Reshaping a minibinder for precorrin-2 dehydrogenase

The target is precorrin-2 dehydrogenase from Lachnospiraceae: MKKPFFPMFVDLSEKRIVIVGGGKVAARRACTLAAFASDILVASPEAEEEIHQLERDKVLKWYRGTYHESLLDKADIVLAATDDAALNEEVARCCRKRGILVNTSHKKELCDFYFPAVAIQGNVVAGITASGQDHAKARKAAGQIRLALKDLEKEDISTNE

The starting design is a 71-residue minibinder: SAREEAERRGRIYRSLQNDYRSLNNMLKASLANGGPEDKKRAVELRAEIAETKAKIPEARRRYERALRRAQ

Backbone model:
């Protein structure tokens, strides 16, 4: 049996991240990444409202247009998050040629890393994956962990008097 | 504090550099795609690139000055 991926915390504050896609998956990933990264480019012909809000807040830039490989120049991390599997595979292929870490939303075997569900409370961060196969389960687990982290924070406040 | 100001100036400077690089990537993509919307976007991007580029020297100078004060 293949062993699960090892969880690592990566400093993204100076990394260049490109998200190819503007649908619900891309929006969720952009919202999650907003707490960790400051250089996010979303490339898509259309984008969900959450992406528009992040652009208005200057959290990310949105390229409204058809994908072209020049959008990946000097990227450190790419998320191929479109509904078009052939496009996601083309993006992944380009990333591999360039040595760019890539995650695809449609096929875990093309991923260099899994994109986690994230729970944040204060300075505590938890990342959760079901090995890239069950995002709903990972999101549910993150929700329960978030509640547990809130309970722990309340305990710390009470005991620090 | 002097250190907090240096960090703030550093973030401003890096943000401008990141914007400049991203805008240039977007311009290349627009030119390669070449449709009517892409040509319109390229015009807007060239203006945005020029504006961003013009801000970088002063942002760098302020950052370097803030670093010296924090030492």
């Amino acid at each position: 049996m293949k062993k699960p991926f090892f969880p690592m915390f990566v400093d993204l504050s100076e990394k260049r991240i490109v998200i190819v896609g503007g649908g619900k998956v891309a929006a969720r990933r952009a919202c999650t990444l907003a707490a960790f990264a400051s250089d996010i480019l979303v490339a898509s012909p259309e984008a969900e409202e959450e992406i528009h809000q992040l652009e208005r807040d200057k959290v990310l830039k949105w390229y409204r247009g058809t994908y072209h490989e020049s959008l990946l120049d000097k990227a450190d991390i790419v998320l191929a998050a479109t509904d078009d599997a052939a496009l996601n595979e083309e993006v992944a292929r380009c990333c591999r040629k360039r040595g760019i870490l890539v995650n695809t939303s449609h096929k875990k075997e093309l991923c260099d890393f899994y994109f986690p569900a994230v729970a944040i409370q204060g300075n505590v961060v938890a990342g959760i994956t079901a090995s890239g196969q069950d995002h709903a389960k990972a999101r549910k687990a993150a929700g329960q962990i978030r509640l547990a982290l809130k309970d722990l924070e309340k305990e710390d406040i009470s005991t620090n008097e | 504090s002097a250190r907090e100001e240096a960090e703030r100036r550093g973030r401003i400077y890096r943000s401008l550099q990141n914007d400049y690089r991203s805008l240039n990537n977007m311009l290349k993509a627009s030119l390669a795609n070449g449709g009517p919307e892409d040509k319109k976007r390229a015009v807007e991007l060239r203006a945005e690139i020029a504006e961003t580029k013009a801000k970088i020297p002063e942002a760098r100078r302020r950052y370097e000055r803030a670093l010296r004060r924090a030492q």

All structures and effects on binding described here are computed predictions, not laboratory measurements.

Is complex formation favoured or disfavoured by N18V+R21Q in the starting design, our first template? Strongly disfavoured, the prediction says. On the binder's first helix, N18 rests against target D39, and R21 lies against target R16 despite their shared positive charge. The swaps remove that repulsion but also replace a polar side chain with a branched, oily one. The variant cannot be placed reliably on the target, and neither swap can be blamed alone. Both are dropped.

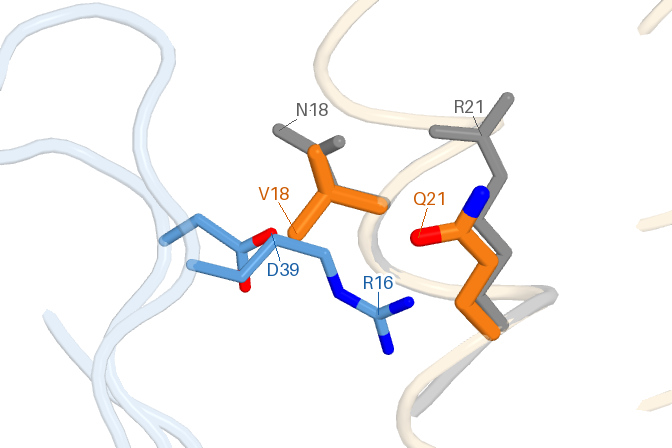
N18V+R21Q is overlaid on the earlier pose, with old side chains in gray, new ones in orange, and target R16 and D39 in blue. These views use one predicted model apiece and draw its polar contacts as dashes; the text follows the consensus of the predictions, so the two can differ.

Does R41Y strengthen the binder's hold on the target? No, predicted binding gets weaker. R41 reaches from the second helix to touch target Y63 and hydrogen-bond to the backbone of target R64. With tyrosine, no dependable binding arrangement emerges, perhaps because a stiff ring cannot reproduce arginine's flexible reach. The template keeps R41.

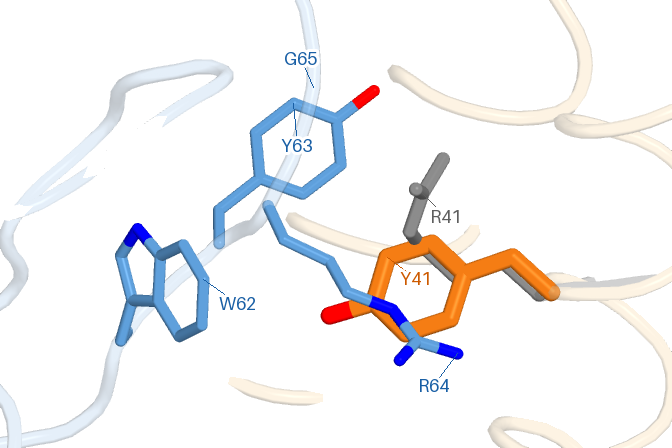
R41Y is shown with target W62, Y63, R64 and G65.

If the template acquires A29W, which way would binding move? Sharply downward, by the prediction. A29, on the first helix, nestles among target Y63, H68 and L71, with a backbone hydrogen bond to target S70. Tryptophan probably overfills this niche, and the variant has no convincing placement. Alanine stays.

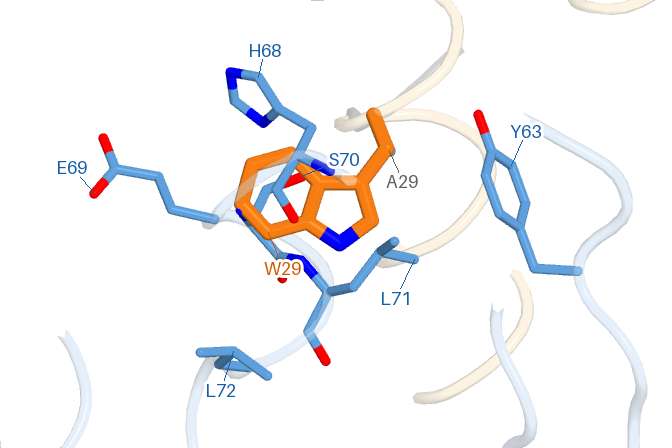
A29W is overlaid on the earlier pose beside target Y63, H68, E69, S70, L71 and L72.

Does the N25L+K28I variant hold onto the target as well as before? No, it is predicted to hold less well. In the template's first helix, N25 makes hydrogen bonds with target S70 and the backbone of target D73, while K28 touches that serine and forms a salt bridge with that aspartate. Hydrocarbon side chains can supply neither hydrogen bonds nor charge, which may be why the docking becomes uncertain. The pair is set aside.

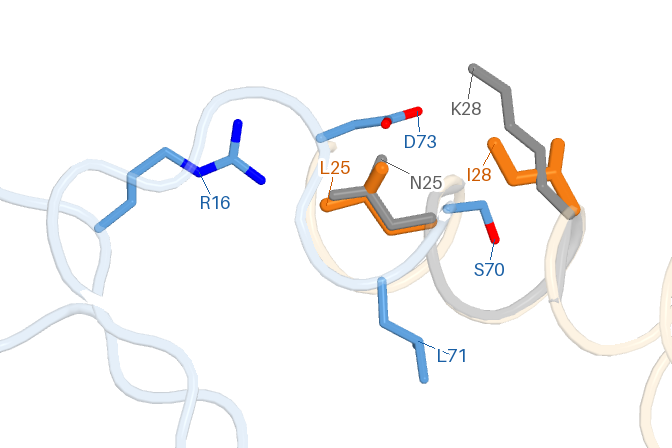
N25L+K28I is superimposed on the earlier pose with target R16, S70, L71 and D73.

In the model, does N25T+D38V tighten or loosen the complex? It loosens it greatly. Binder N25 again gives up its amide near target D73, while D38, on the second helix, only grazes target Y63 to begin with. Both replacements branch close to the backbone, which helices tend to dislike, but without a trustworthy structure the cause stays open. The template is unchanged.

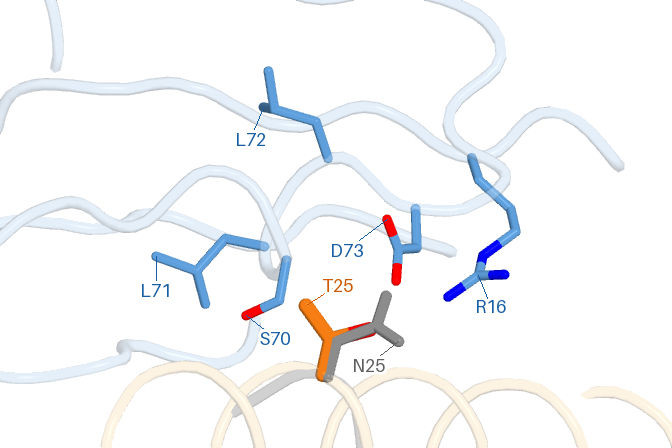
N25T is laid onto the earlier pose near target R16, S70, L71, L72 and D73.

Is complex formation favoured or disfavoured by S22T? Favoured, in the prediction. S22, on the first helix, only brushes target R16, D39 and K61. Threonine hydrogen-bonds to target R16 and rests against target L41, both on strands. Keeping a hydroxyl while adding a methyl seems to suit this partly polar, partly oily spot, even though binder N18 loses contact with target D39 and binder K28 loses its salt bridge. S22T joins the template.

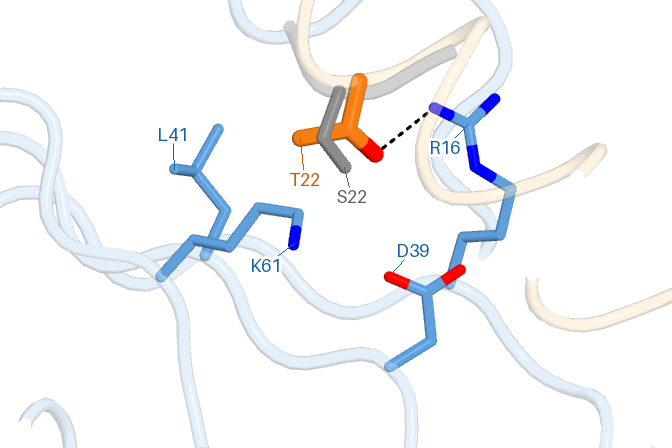
S22T is shown among target R16, D39, L41 and K61.

Does A32Q strengthen the binder's grip? No, computed binding weakens. Late in the first helix, alanine and glutamine both lean on target H68, so the longer side chain finds no new partner. Binder R21 also comes near the like-charged target K74, but the contacts do not clearly explain the loss. A32 remains.

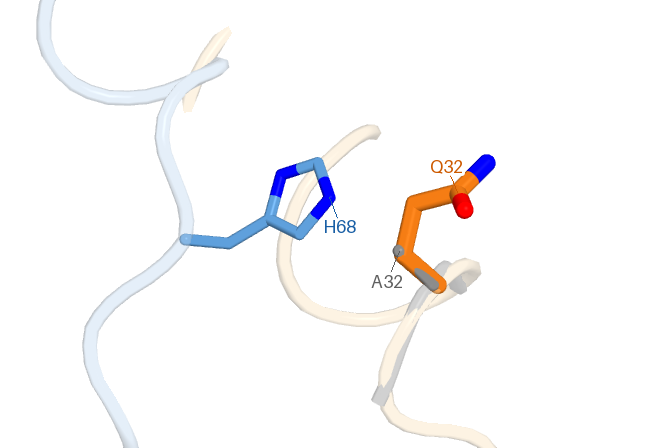
A32Q appears beside target H68.

Suppose the template takes on N25H: where would binding go? Downward, the model suggests. Histidine lies against target R16 and D73 but loses the hydrogen bonds to target S70 and D73. Binder T22 switches its hydrogen bond from target R16 to D39, and binder A29 leaves target H68. Binder N18 and K28 recover their earlier contacts, yet the ring appears to disturb a fit that suits asparagine. N25 is kept.

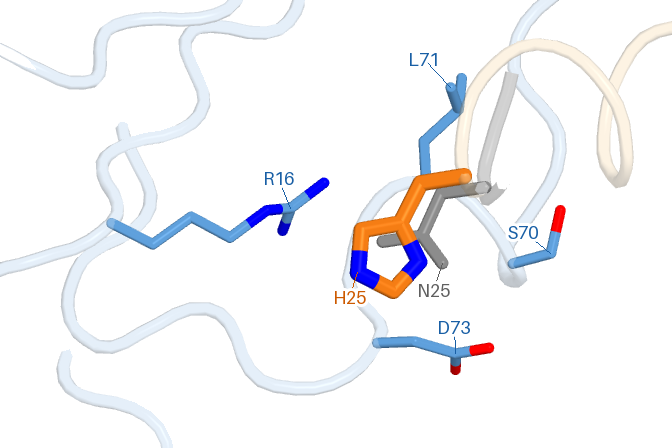
N25H is shown with target R16, S70, L71 and D73.

Does the S30G variant hold on as well as the template? Yes, about as well, in the prediction. This first-helix position hydrogen-bonds to target Y63 through its backbone, which glycine also does, so the serine hydroxyl seems dispensable. Binder N18 picks up contact with target R16, but with no clear gain the template retains serine.

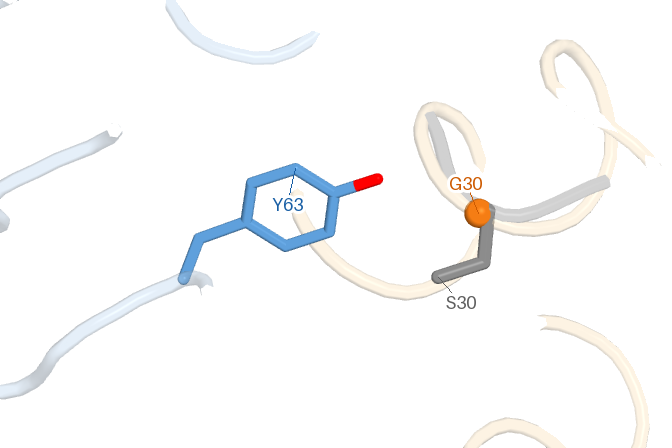
S30G appears next to target Y63.

Does A29I tighten or loosen the modelled complex? It loosens it severely, leaving no credible docked arrangement. Isoleucine might seem a good partner for target Y63 and L71, but like tryptophan it is much larger than alanine. Together, the two trials suggest that space matters more here than oiliness. The template keeps A29.

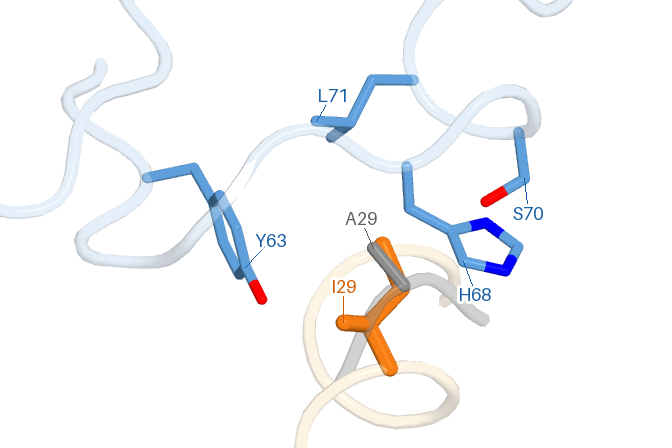
A29I is shown among target Y63, H68, S70 and L71.

Does R21E favour or disfavour complex formation? It is predicted to favour it. The template's R21 now only skims target R16, whereas glutamate forms salt bridges with both R16 and K74 of the target. Reversing the charge plausibly turns this positive patch into a partner. Binder N18 also settles against target R16, and binder K28 regains its bridge to target D73. R21E is carried forward alongside S22T.

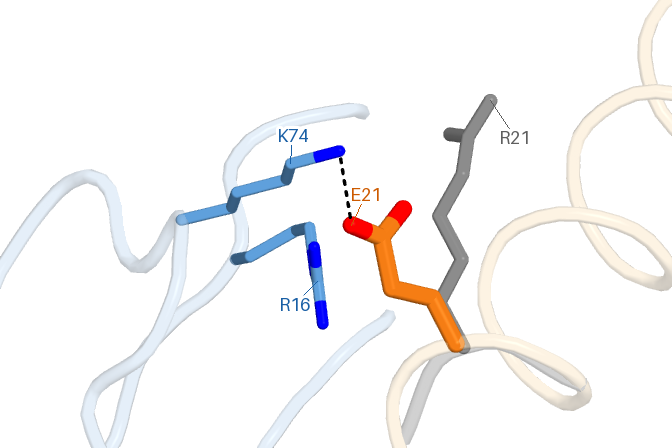
R21E is shown with target R16 and K74.

Does M26E strengthen the hold on the target? No, predicted binding gets far weaker. M26, on the first helix, lies across target L41 and Y63, a hydrophobic surface formed by strands. Glutamate would probably have to bury its charge there, and the model finds no reliable way to seat the variant. Methionine stays.

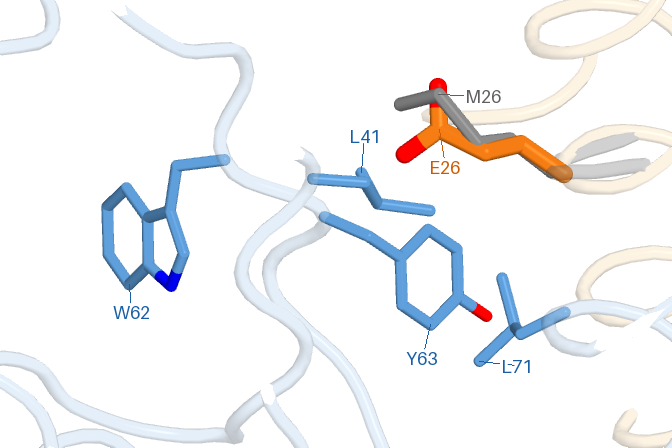
M26E is overlaid on the earlier pose with target L41, W62, Y63 and L71.

If the template acquires R11M+S15R, which way would binding move? Upward, according to the model. Neither original residue, early in the first helix, touches the target steadily. Afterwards, M11 just grazes target E14 and R15 just grazes target S38, while binder K28 loses its salt bridge. Such faint contacts do not explain the gain, and neither swap is tested alone. Both enter the template.

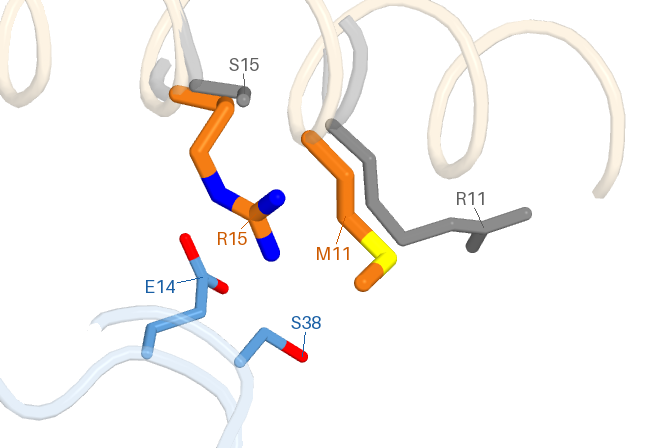
R11M+S15R is shown near target E14 and S38.

Does the T22A+K28L variant hold the target as well as before? No, its computed hold is weaker. Alanine gives up threonine's hydrogen bond to target R16 and its contact with target L41. The binder adopts a different pose, in which L28 meets target A34 and A35, whereas K28 touched target S70. Losing an anchor, adding an oily side chain, or both could cause the move. Neither swap is kept.

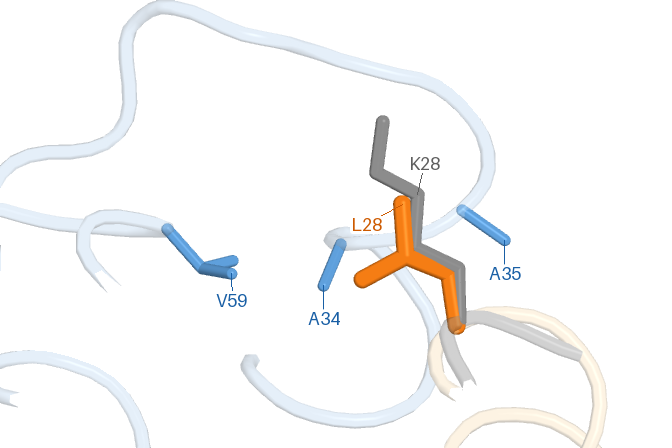
K28L is shown with target A34, A35 and V59, the old binder laid onto the new pose.

In the model, does N18Y+L23M tighten or loosen the complex? It loosens it. Tyrosine keeps N18's contact with target R16 and adds target D39, while methionine, like leucine, only brushes target K61 from the first helix. An aromatic ring may be a poor fit among these charges, though the paired swaps leave that uncertain. The template stands.

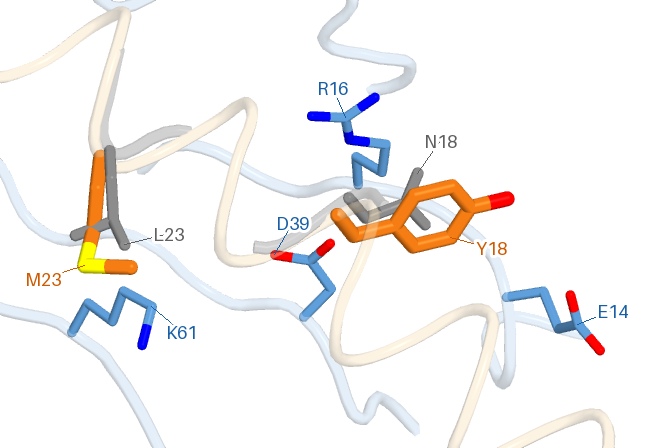
N18Y+L23M appears with target E14, R16, D39 and K61.

Is complex formation favoured or disfavoured by N18W? Heavily disfavoured, in the prediction. Tryptophan leaves target R16 to lie against target E14 and D39, where its large ring may screen the acids from water without repaying the cost. Binder K28's salt bridge returns but does not rescue the variant. N18 stays.

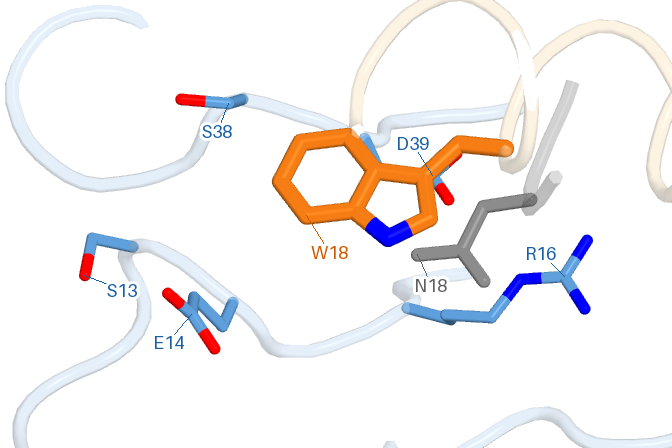
N18W is shown with target S13, E14, R16, S38 and D39.

Does N18R+E21R strengthen the binder's hold? No, binding is expected to be much weaker. R18 forms a salt bridge with target E14 and R21 with target D39, and binder K28 regains its own. However, the bridge to target K74 disappears, R21 presses against the positive target R16, and binder A29 loses target H68. These costs seem to outweigh the new pairings, though the swaps cannot be judged separately. Both are discarded.

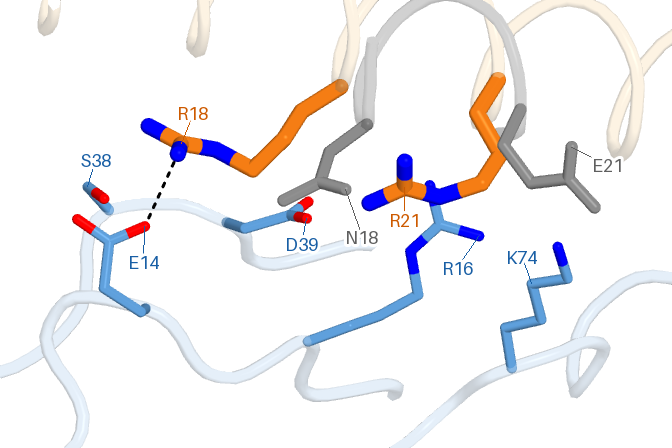
N18R+E21R is shown among target E14, R16, S38, D39 and K74.

Were the template to gain D19E, where would binding move? Downward, the prediction says. On the first helix, both acids touch target K61 and form a salt bridge with it, and glutamate even avoids aspartate's closeness to the negative target D39. The contacts therefore do not account for the loss. D19 is retained.

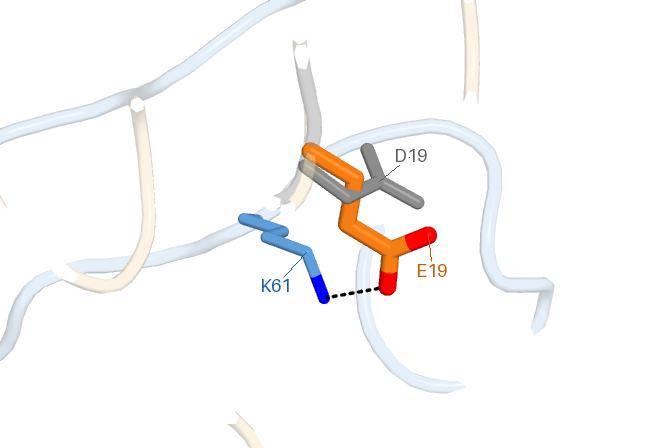
D19E appears beside target K61.

The best design carries R11M+S15R+R21E+S22T and is predicted to bind far better than the start, with a confidently modelled interface: SAREEAERRGMIYRRLQNDYETLNNMLKASLANGGPEDKKRAVELRAEIAETKAKIPEARRRYERALRRAQ

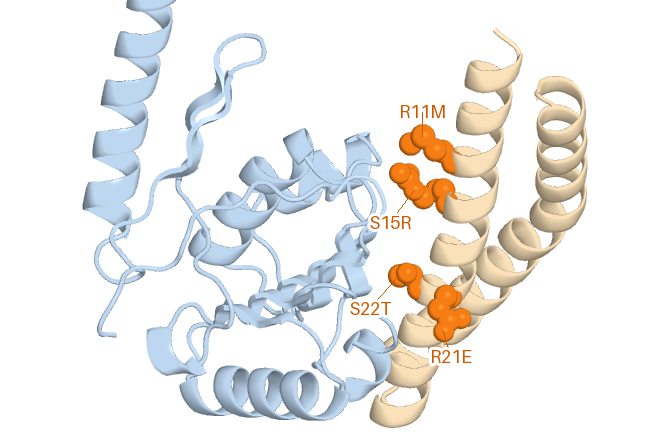
The whole final complex shows the target in pale blue and the binder in pale orange, with side chains that differ from the start as orange spheres.

The predictions favour a binder that lays one helix across the target's strands and neighbouring loops, with a snug hydrophobic centre. There, binder M26 covers target L41 and Y63, and a small A29 fits among target Y63, H68 and L71. Alanine is also preferred to glutamine at binder position 32, while position 30 works through its backbone and tolerates glycine.

Around that centre, the predictions favour well-matched polar side chains on the binder: T22 for target R16 and L41, N25 for target S70 and D73, an acid at 21 near target K74 and R16, and aspartate over glutamate at 19 for target K61. R41 reaches the backbone of target R64 from the second helix. Binder R14 pairs with target E14, and binder N33 hydrogen-bonds to target Y63 and T66, though neither is varied. Binder M11 and R15 help as a pair, for unclear reasons.

On the binder, the predictions argue against bulk at 29, an acid at 26, a large ring at 18, a positive charge at 21 and replacing the amide at 25. Extra salt bridges alone are a poor guide, since several variants gain them while predicted binding falls.